# Interface replacements in a minibinder against antibiotic biosynthesis monooxygenase

The target was antibiotic biosynthesis monooxygenase from *Microbispora oryzae*.

Target sequence: MIFITAKFRVLPQYADEWPRITEEFTQATRAEPGCLWFDWSRSVADPAEYVLVEAFRDGDAGAAHVGSDHFKQAQRTLPPHLAETPRIVNAVIDQDDWSELGEMAVPGRG

Starting binder sequence: SEAERRRRILEELLRQLERLLARTTGELDRKQVEWGMAVVRRALADDDDNTGAIIFVANFLARQ

Modelled complex:
């Protein structure tokens, strides 16, 4: 599995609109056969910062993502809304799904 | 041409990744190099603008 997390610092005037601005990119990425998840979250501590958590099945899936038309479009359309170049951490890990955080188990809630 | 220049850059990046793979022994580390190679191979097969793939692979190699 290719695991990726990236931090996007959005210009203040676009911060509340970021989910709408990225909606097509998000939906097209989630439609990729090799996309496992692609999830935006907004920082509690900094309302101009969004964190993207994404995973792709393997190297071919990751290559399909960065070579896609919707990724190429995002490379052109997203940067004008950003205060800085996004920061990224990625790794290939030997896992293919979320697991439970057993230290904080919630009994009987499914 | 611009397309020929980008193609030569991608071919050189692929050679660098092949050399990196040849000296990489960990299974997960090898899979990560193969991911970069898959990006380059897809970009070489696509006659479209592949500047983004060049930037991606160049940044990938800088982290190795």
């Amino acid at each position: 599995m290719i695991f990726i997390t990236a931090k996007f610092r959005v210009l203040p005037q676009y911060a509340d609109e970021w989910p709408r601005i990225t909606e097509e990119f998000t939906q097209a990425t989630r439609a990729e056969p090799g996309c496992l998840w692609f999830d935006w979250s907004r920082s509690v501590a900094d309302p101009a910062e969004y964190v993207l958590v994404e995973a792709f099945r393997d190297g071919d899936a990751g290559a399909a993502h960065v070579g896609s038309d919707h990724f190429k479009q995002a490379q052109r359309t997203l940067p004008p809304h950003l205060a800085e170049t996004p920061r990224i951490v990625n790794a290939v890990i030997d896992q293919d799904d979320w697991s439970e955080l057993g230290e904080m188990a919630v009994p009987g809630r499914g | 041409s611009e397309a020929e220049r980008r193609r030569r850059i991608l071919e050189e990046l692929l050679r660098q990744l092949e050399r990196l793979l040849a000296r990489t022994t960990g299974e997960l580390d090898r899979k990560q190099v193969e991911w970069g190679m898959a990006v380059v191979r897809r970009a070489l097969a696509d006659d479209d603008d592949n500047t983004g793939a060049i930037i991606f692979v160049a940044n990938f190699l800088a982290r190795q």

All structures and outcomes described here were predicted by computation, and none was measured experimentally.

## The central helix and the following loop

The first design combined the binder replacements Leu28→His and Lys31→Gln and ranked lower than its parent, the starting sequence. In binder helix 2, Leu28 had rested against target Ile93 and Asp94, and Lys31 against target Val92. The variant could not be placed reliably, so a loss of nonpolar packing was only a possible explanation.

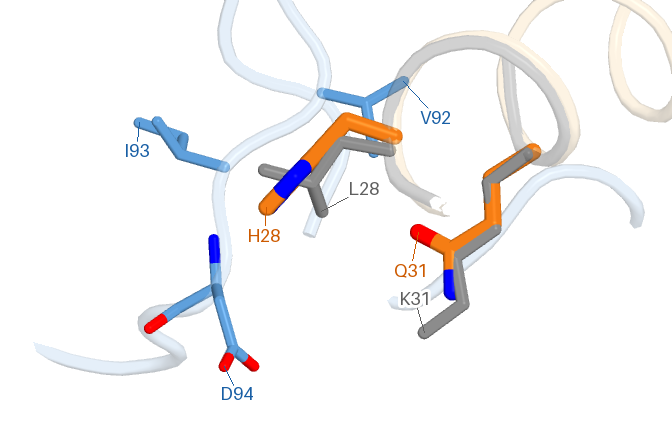
Leu28→His and Lys31→Gln, with old side chains in gray, new ones in orange, and target Val92, Ile93 and Asp94 in blue. Dashes in these pictures mark polar contacts in a single prediction; only those that persist from model to model count as bonds in the text.

Arg5→Glu with Trp35→Phe left the ranking essentially unchanged, and the parent was retained. Binder position 5, in helix 1, had no persistent target contact with either side chain. The smaller ring at 35 kept target Ile2, Gly59 and Gly62 but lost Ile4 and Asn90, while binder Asp48 gained a salt bridge to target Lys72.

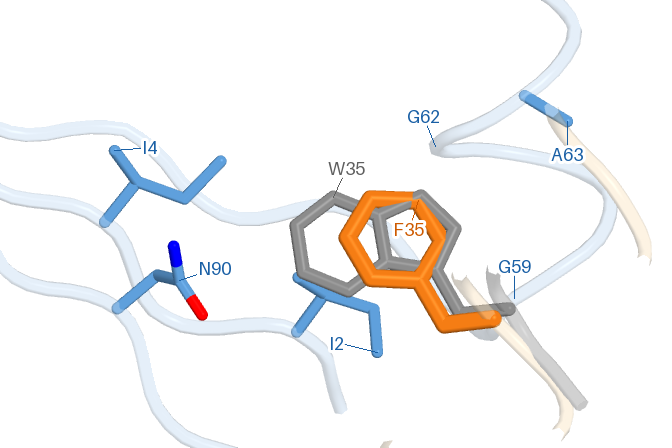
Trp35→Phe among target Ile2, Ile4, Gly59, Gly62 and Asn90.

Made alone, Trp35→Phe was predicted to bind about as well as the parent and was not adopted. This suggested that either aromatic ring could serve here, although the model gave no dependable pose to confirm the contacts.

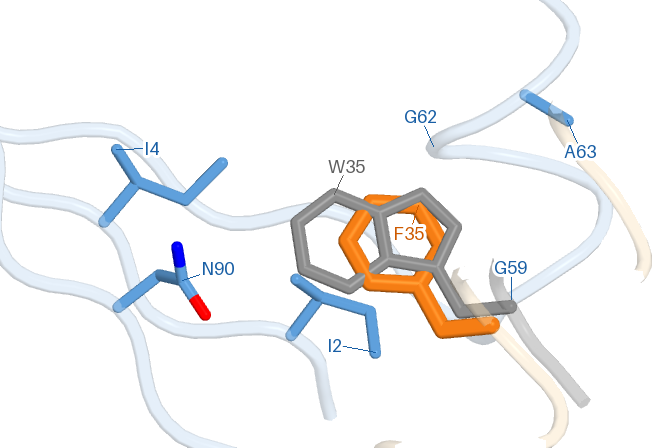
Trp35→Phe beside target Ile2, Ile4, Gly59, Gly62 and Asn90.

Val39→Met and Asp48→Asn together were predicted to diminish binding. Binder Val39 had lain against Ala63 and Val66 of a target helix, and the loop residue Asp48 near the like-charged target Asp69. The longer methionine may have cost more than removing that repulsion gained, but the variant's placement was uncertain.

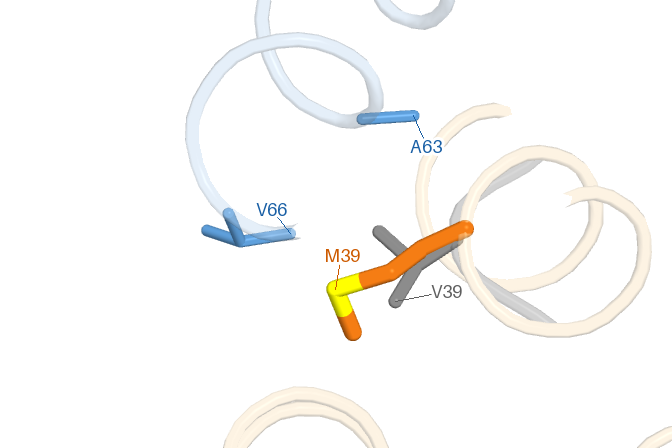
Val39→Met laid onto the parent's pose, with target Ala63 and Val66.

The design carrying Glu27→Arg ranked higher and became the parent. Glu27, in binder helix 2, had made no lasting contact, whereas arginine formed a salt bridge with Asp94 in a target loop. Presenting a long, positive side chain to this carboxylate probably accounted for the gain.

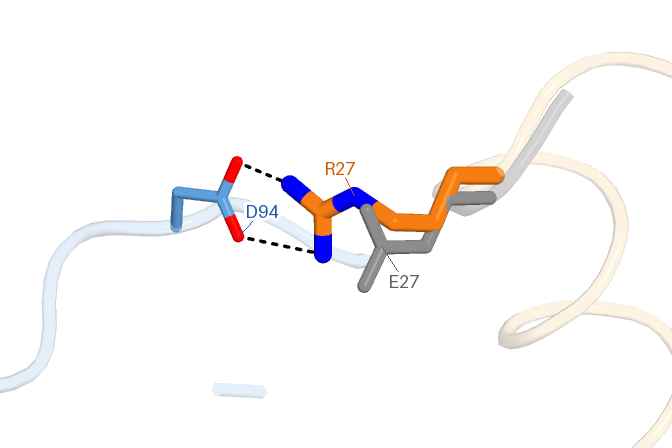
Glu27→Arg with target Asp94.

## The surface around binder position 35

Trp35→Phe with Ala53→Ser made no appreciable difference to predicted binding, so the parent stood. Phenylalanine again reached target Ile2, Gly59 and Gly62, and Ser53 in binder helix 3 newly grazed target Val66. Binder Leu28 lost contact with target Ile93, and a backbone hydrogen bond between binder Asp49 and target Lys72 disappeared.

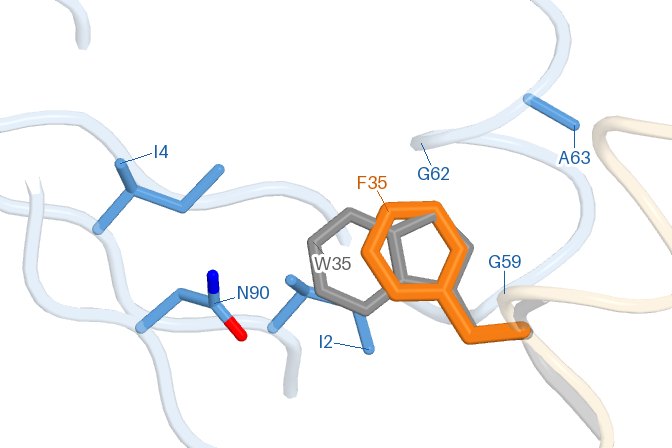
Trp35→Phe near target Ile2, Ile4, Gly59, Gly62 and Asn90.

Pairing Trp35→Met with Arg42→Lys was predicted to impair binding severely, and no reliable pose emerged. Binder Trp35 had covered target Gly59 and Gly62, and Arg42 had leaned on target Ala63 and Ala64. Glycines leave a helix backbone exposed, which may suit a flat ring better than a flexible methionine, although the lysine could also have contributed.

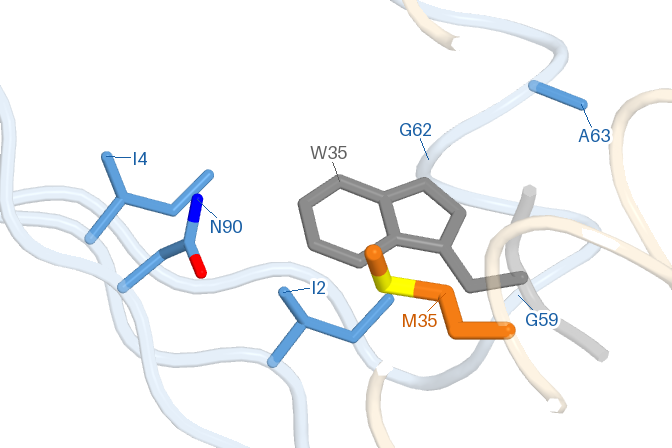
Trp35→Met with target Ile2, Ile4, Gly59, Gly62 and Asn90.

With Trp35→Phe and Gly36→His, the design ranked far higher, and both replacements were carried forward. Phe35 sat against target Ile2, Gly59 and Gly62, while His36 brushed target Asn90, where glycine had made no regular contact. Binder Leu28 lost target Ile93. The earlier neutrality of Phe35 pointed toward His36 or the combination, but histidine was never tried alone, and its slight contact did not explain so large a gain.

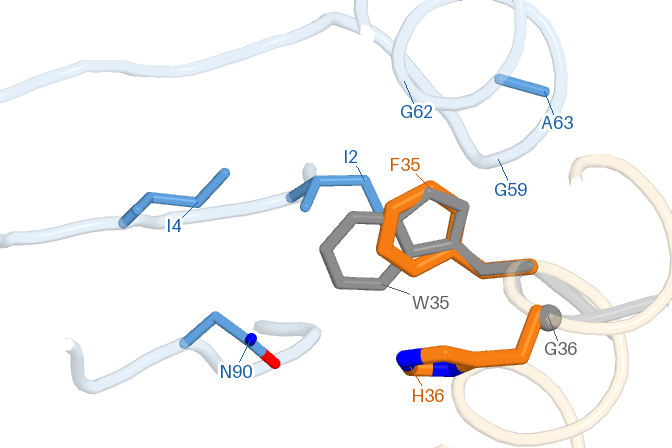
Trp35→Phe and Gly36→His with target Ile2, Gly59, Gly62 and Asn90.

## The flanking contacts and the binder loop

Leu28→Glu with Asp48→Glu was predicted to bind much worse than the new parent. Binder Leu28 had packed against target Asp94, so a carboxylate there plausibly introduced repulsion, while Glu48 preserved a negative charge previously close to target Asp69. Without a trustworthy pose, neither effect could be confirmed.

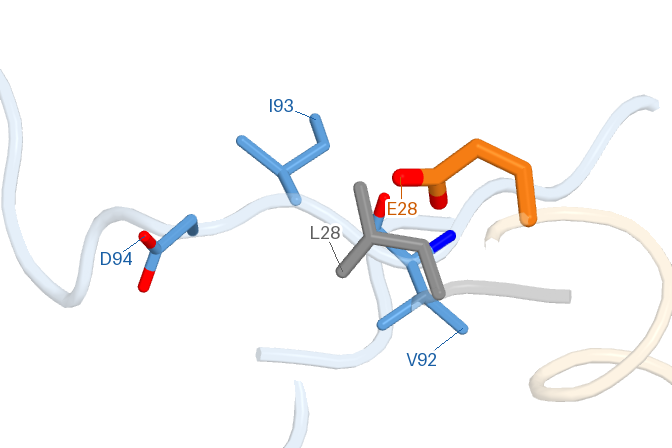
Leu28→Glu beside target Val92, Ile93 and Asp94.

Ala38→His and Asp49→Glu produced a design that ranked far lower. Ala38, in binder helix 2, had only skimmed target Gly59, Asp60 and Ala63; histidine packed against Gly59 and Asp60 and hydrogen-bonded to the latter. Binder position 49 remained in marginal contact with target Lys72. These contacts did not account for the decline.

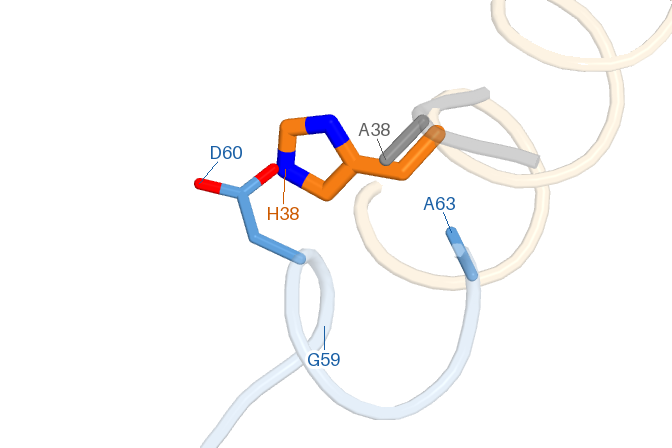
Ala38→His with target Gly59, Asp60 and Ala63.

Val39→Thr together with Phe56→Leu was predicted to diminish binding sharply. In the parent, Val39 had met target Ala63, and Phe56 in helix 3 had just reached target Asn90. The new binding geometry was unresolved, but a hydroxyl at a nonpolar contact, the loss of an aromatic ring, or both may have been responsible.

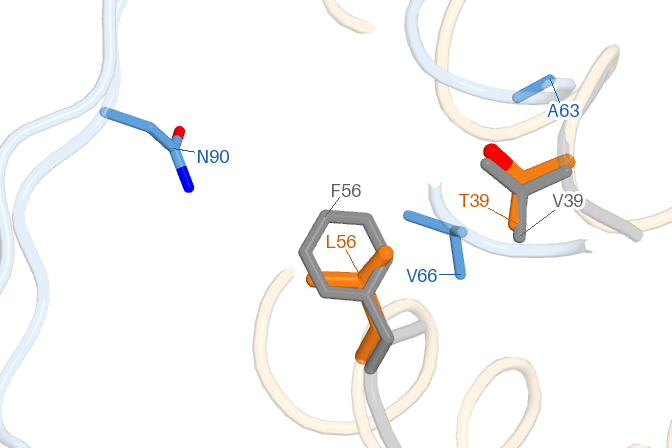
Val39→Thr and Phe56→Leu with target Ala63, Val66 and Asn90.

The combination of Ala45→Glu and Asn50→Thr was predicted to boost binding, and this design became the parent. Neither binder position, in helix 2 and the following loop respectively, contacted the target consistently before or after. Any benefit was presumably indirect, perhaps through the binder's conformation or overall charge.

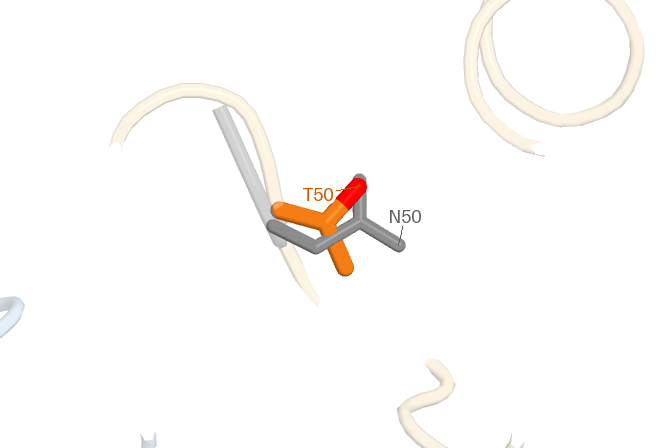
Asn50→Thr, with no target residue near enough to be drawn.

## The helical face against the target strands and helices

Phe56→Tyr ranked lower than this parent. The binder ring stayed against target Val66 and added a hydrogen bond to target Asn90, whose backbone also gained one from binder Gln32. The added bonds did not explain the result; one possibility was that they failed to repay the cost of stripping water from the hydroxyl.

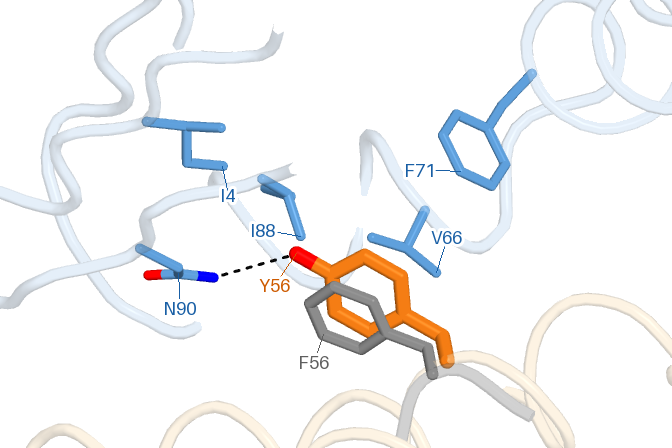
Phe56→Tyr among target Ile4, Val66, Phe71, Ile88 and Asn90.

Much worse binding was predicted for Lys31→Val. The binder lysine had packed against target Val92, probably through its long aliphatic stem. Valine is shorter and less favorable in helices, so reach or helix stability may have suffered, although the variant yielded no credible pose.

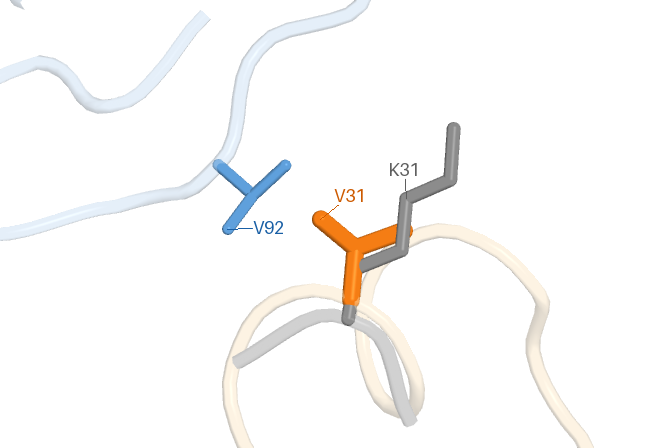
Lys31→Val beside target Val92.

Phe35→Trp with Asp48→Gly was predicted to improve binding, and both replacements passed into the parent. Tryptophan regained target Ile4 and Asn90 while keeping Ile2, Gly59 and Gly62. Gly48 removed the like charge near target Asp69 but reduced the salt bridge with target Lys72 to a glancing contact. Broader packing and reduced repulsion were both plausible causes.

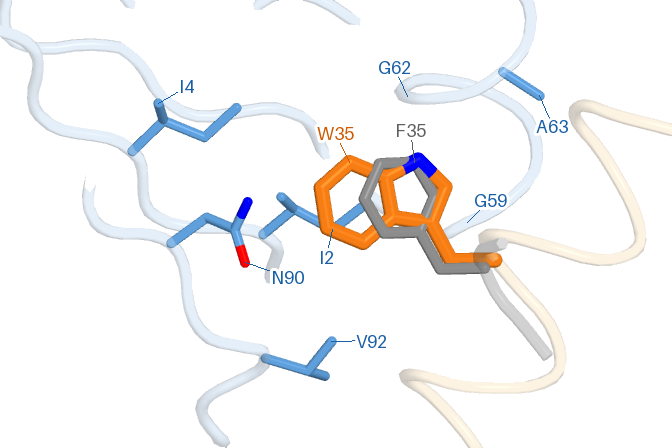
Phe35→Trp with target Ile2, Ile4, Gly59, Gly62 and Asn90.

The replacement Gln32→Ile was predicted to impair binding. Isoleucine preserved the packing on target Val92 but could not reproduce glutamine's hydrogen bond to target Asn90, and binder Leu28 lost its contact with target Asp94. This part of the strand appeared to favor a side chain with a polar tip.

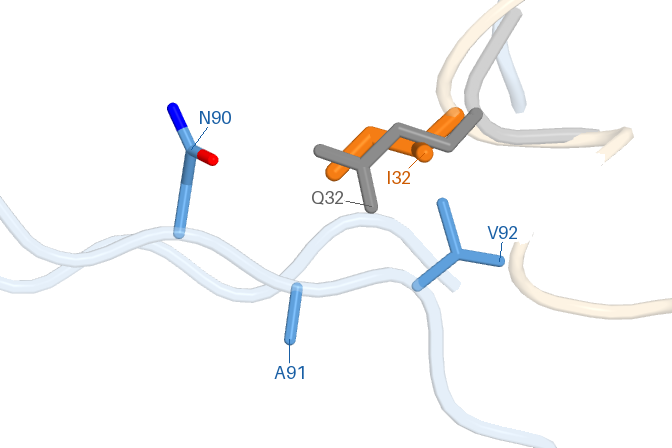
Gln32→Ile with target Asn90, Ala91 and Val92.

A design bearing Leu28→Ile and Asp49→Gln ranked far lower. Binder Leu28 had fitted against target Val92 and Asp94, whereas Asp49 had only lightly touched target Lys72. Branching nearer the backbone may have spoiled the fit at 28, but the pose was uncertain and the replacements were not separated.

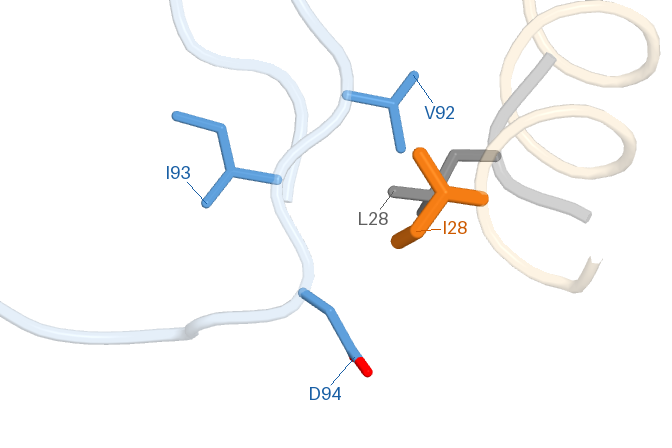
Leu28→Ile beside target Val92, Ile93 and Asp94.

Val39→Phe with Phe56→Tyr was predicted to bind far worse and could not be positioned with confidence. Both parent residues had contacted target Val66, with Val39 also meeting target Ala63. Tyr56 had already been unfavorable alone, and a bulky ring at 39 may have further crowded this shared patch.

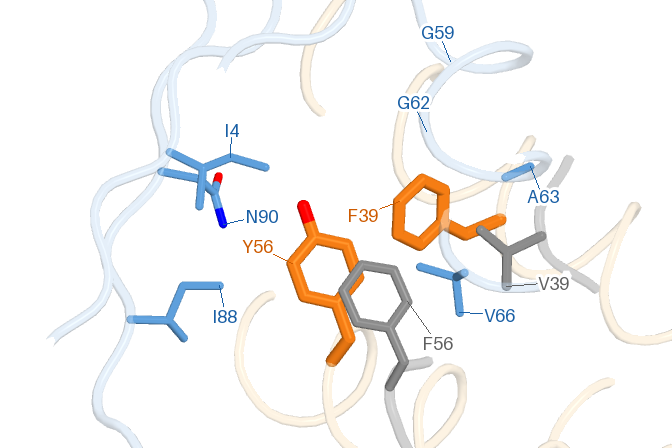
Val39→Phe and Phe56→Tyr with target Ile4, Ala63, Val66 and Asn90.

## The complete interface

The best design overall was the one obtained with Phe35→Trp and Asp48→Gly. It ranked far higher than the start and had a confidently predicted interface. It carried Glu27→Arg, Gly36→His, Ala45→Glu, Asp48→Gly and Asn50→Thr, with the original Trp35 restored.

Final binder sequence: SEAERRRRILEELLRQLERLLARTTGRLDRKQVEWHMAVVRRALEDDGDTTGAIIFVANFLARQ

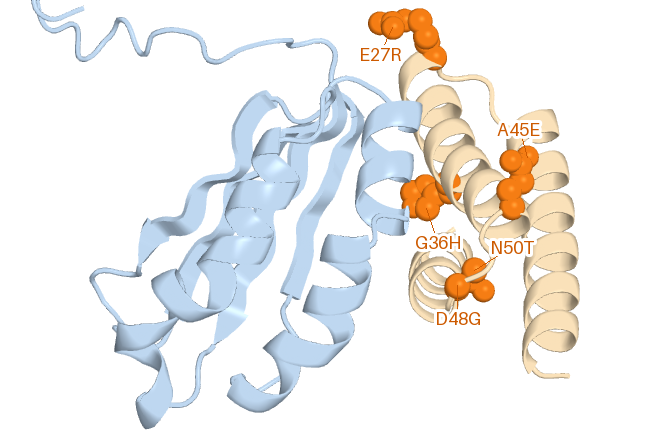
The final complex, with the target in pale blue, the binder in pale orange, and side chains differing from the start as orange spheres.

The predictions favored an interface carried by binder helix 2, with an aromatic residue at 35 covering target Ile2, Gly59 and Gly62. Phenylalanine was tolerated, while tryptophan also reached target Ile4 and Asn90. Along target residues 90–94, the preferred binder offered a positive Arg27 to Asp94, aliphatic surfaces from Leu28 and Lys31 to Val92, and the hydrogen-bonding Gln32 to Asn90.

Against the target's helical surface, the favored binder placed a compact, nonpolar Val39 and an aromatic Phe56 on Val66, Arg42 along Ala63 and Ala64, and an acidic Asp46 opposite Lys72. Binder His36, Glu45, Gly48 and Thr50 each entered in a favorable pair, leaving their individual contributions unresolved.

The predictions argued against valine at binder position 31, isoleucine at 32 and tyrosine at 56, each tried alone. Paired replacements also cautioned against altering Leu28 or Val39, removing the ring at 35, or placing histidine at 38. Additional hydrogen bonds did not by themselves ensure better predicted binding.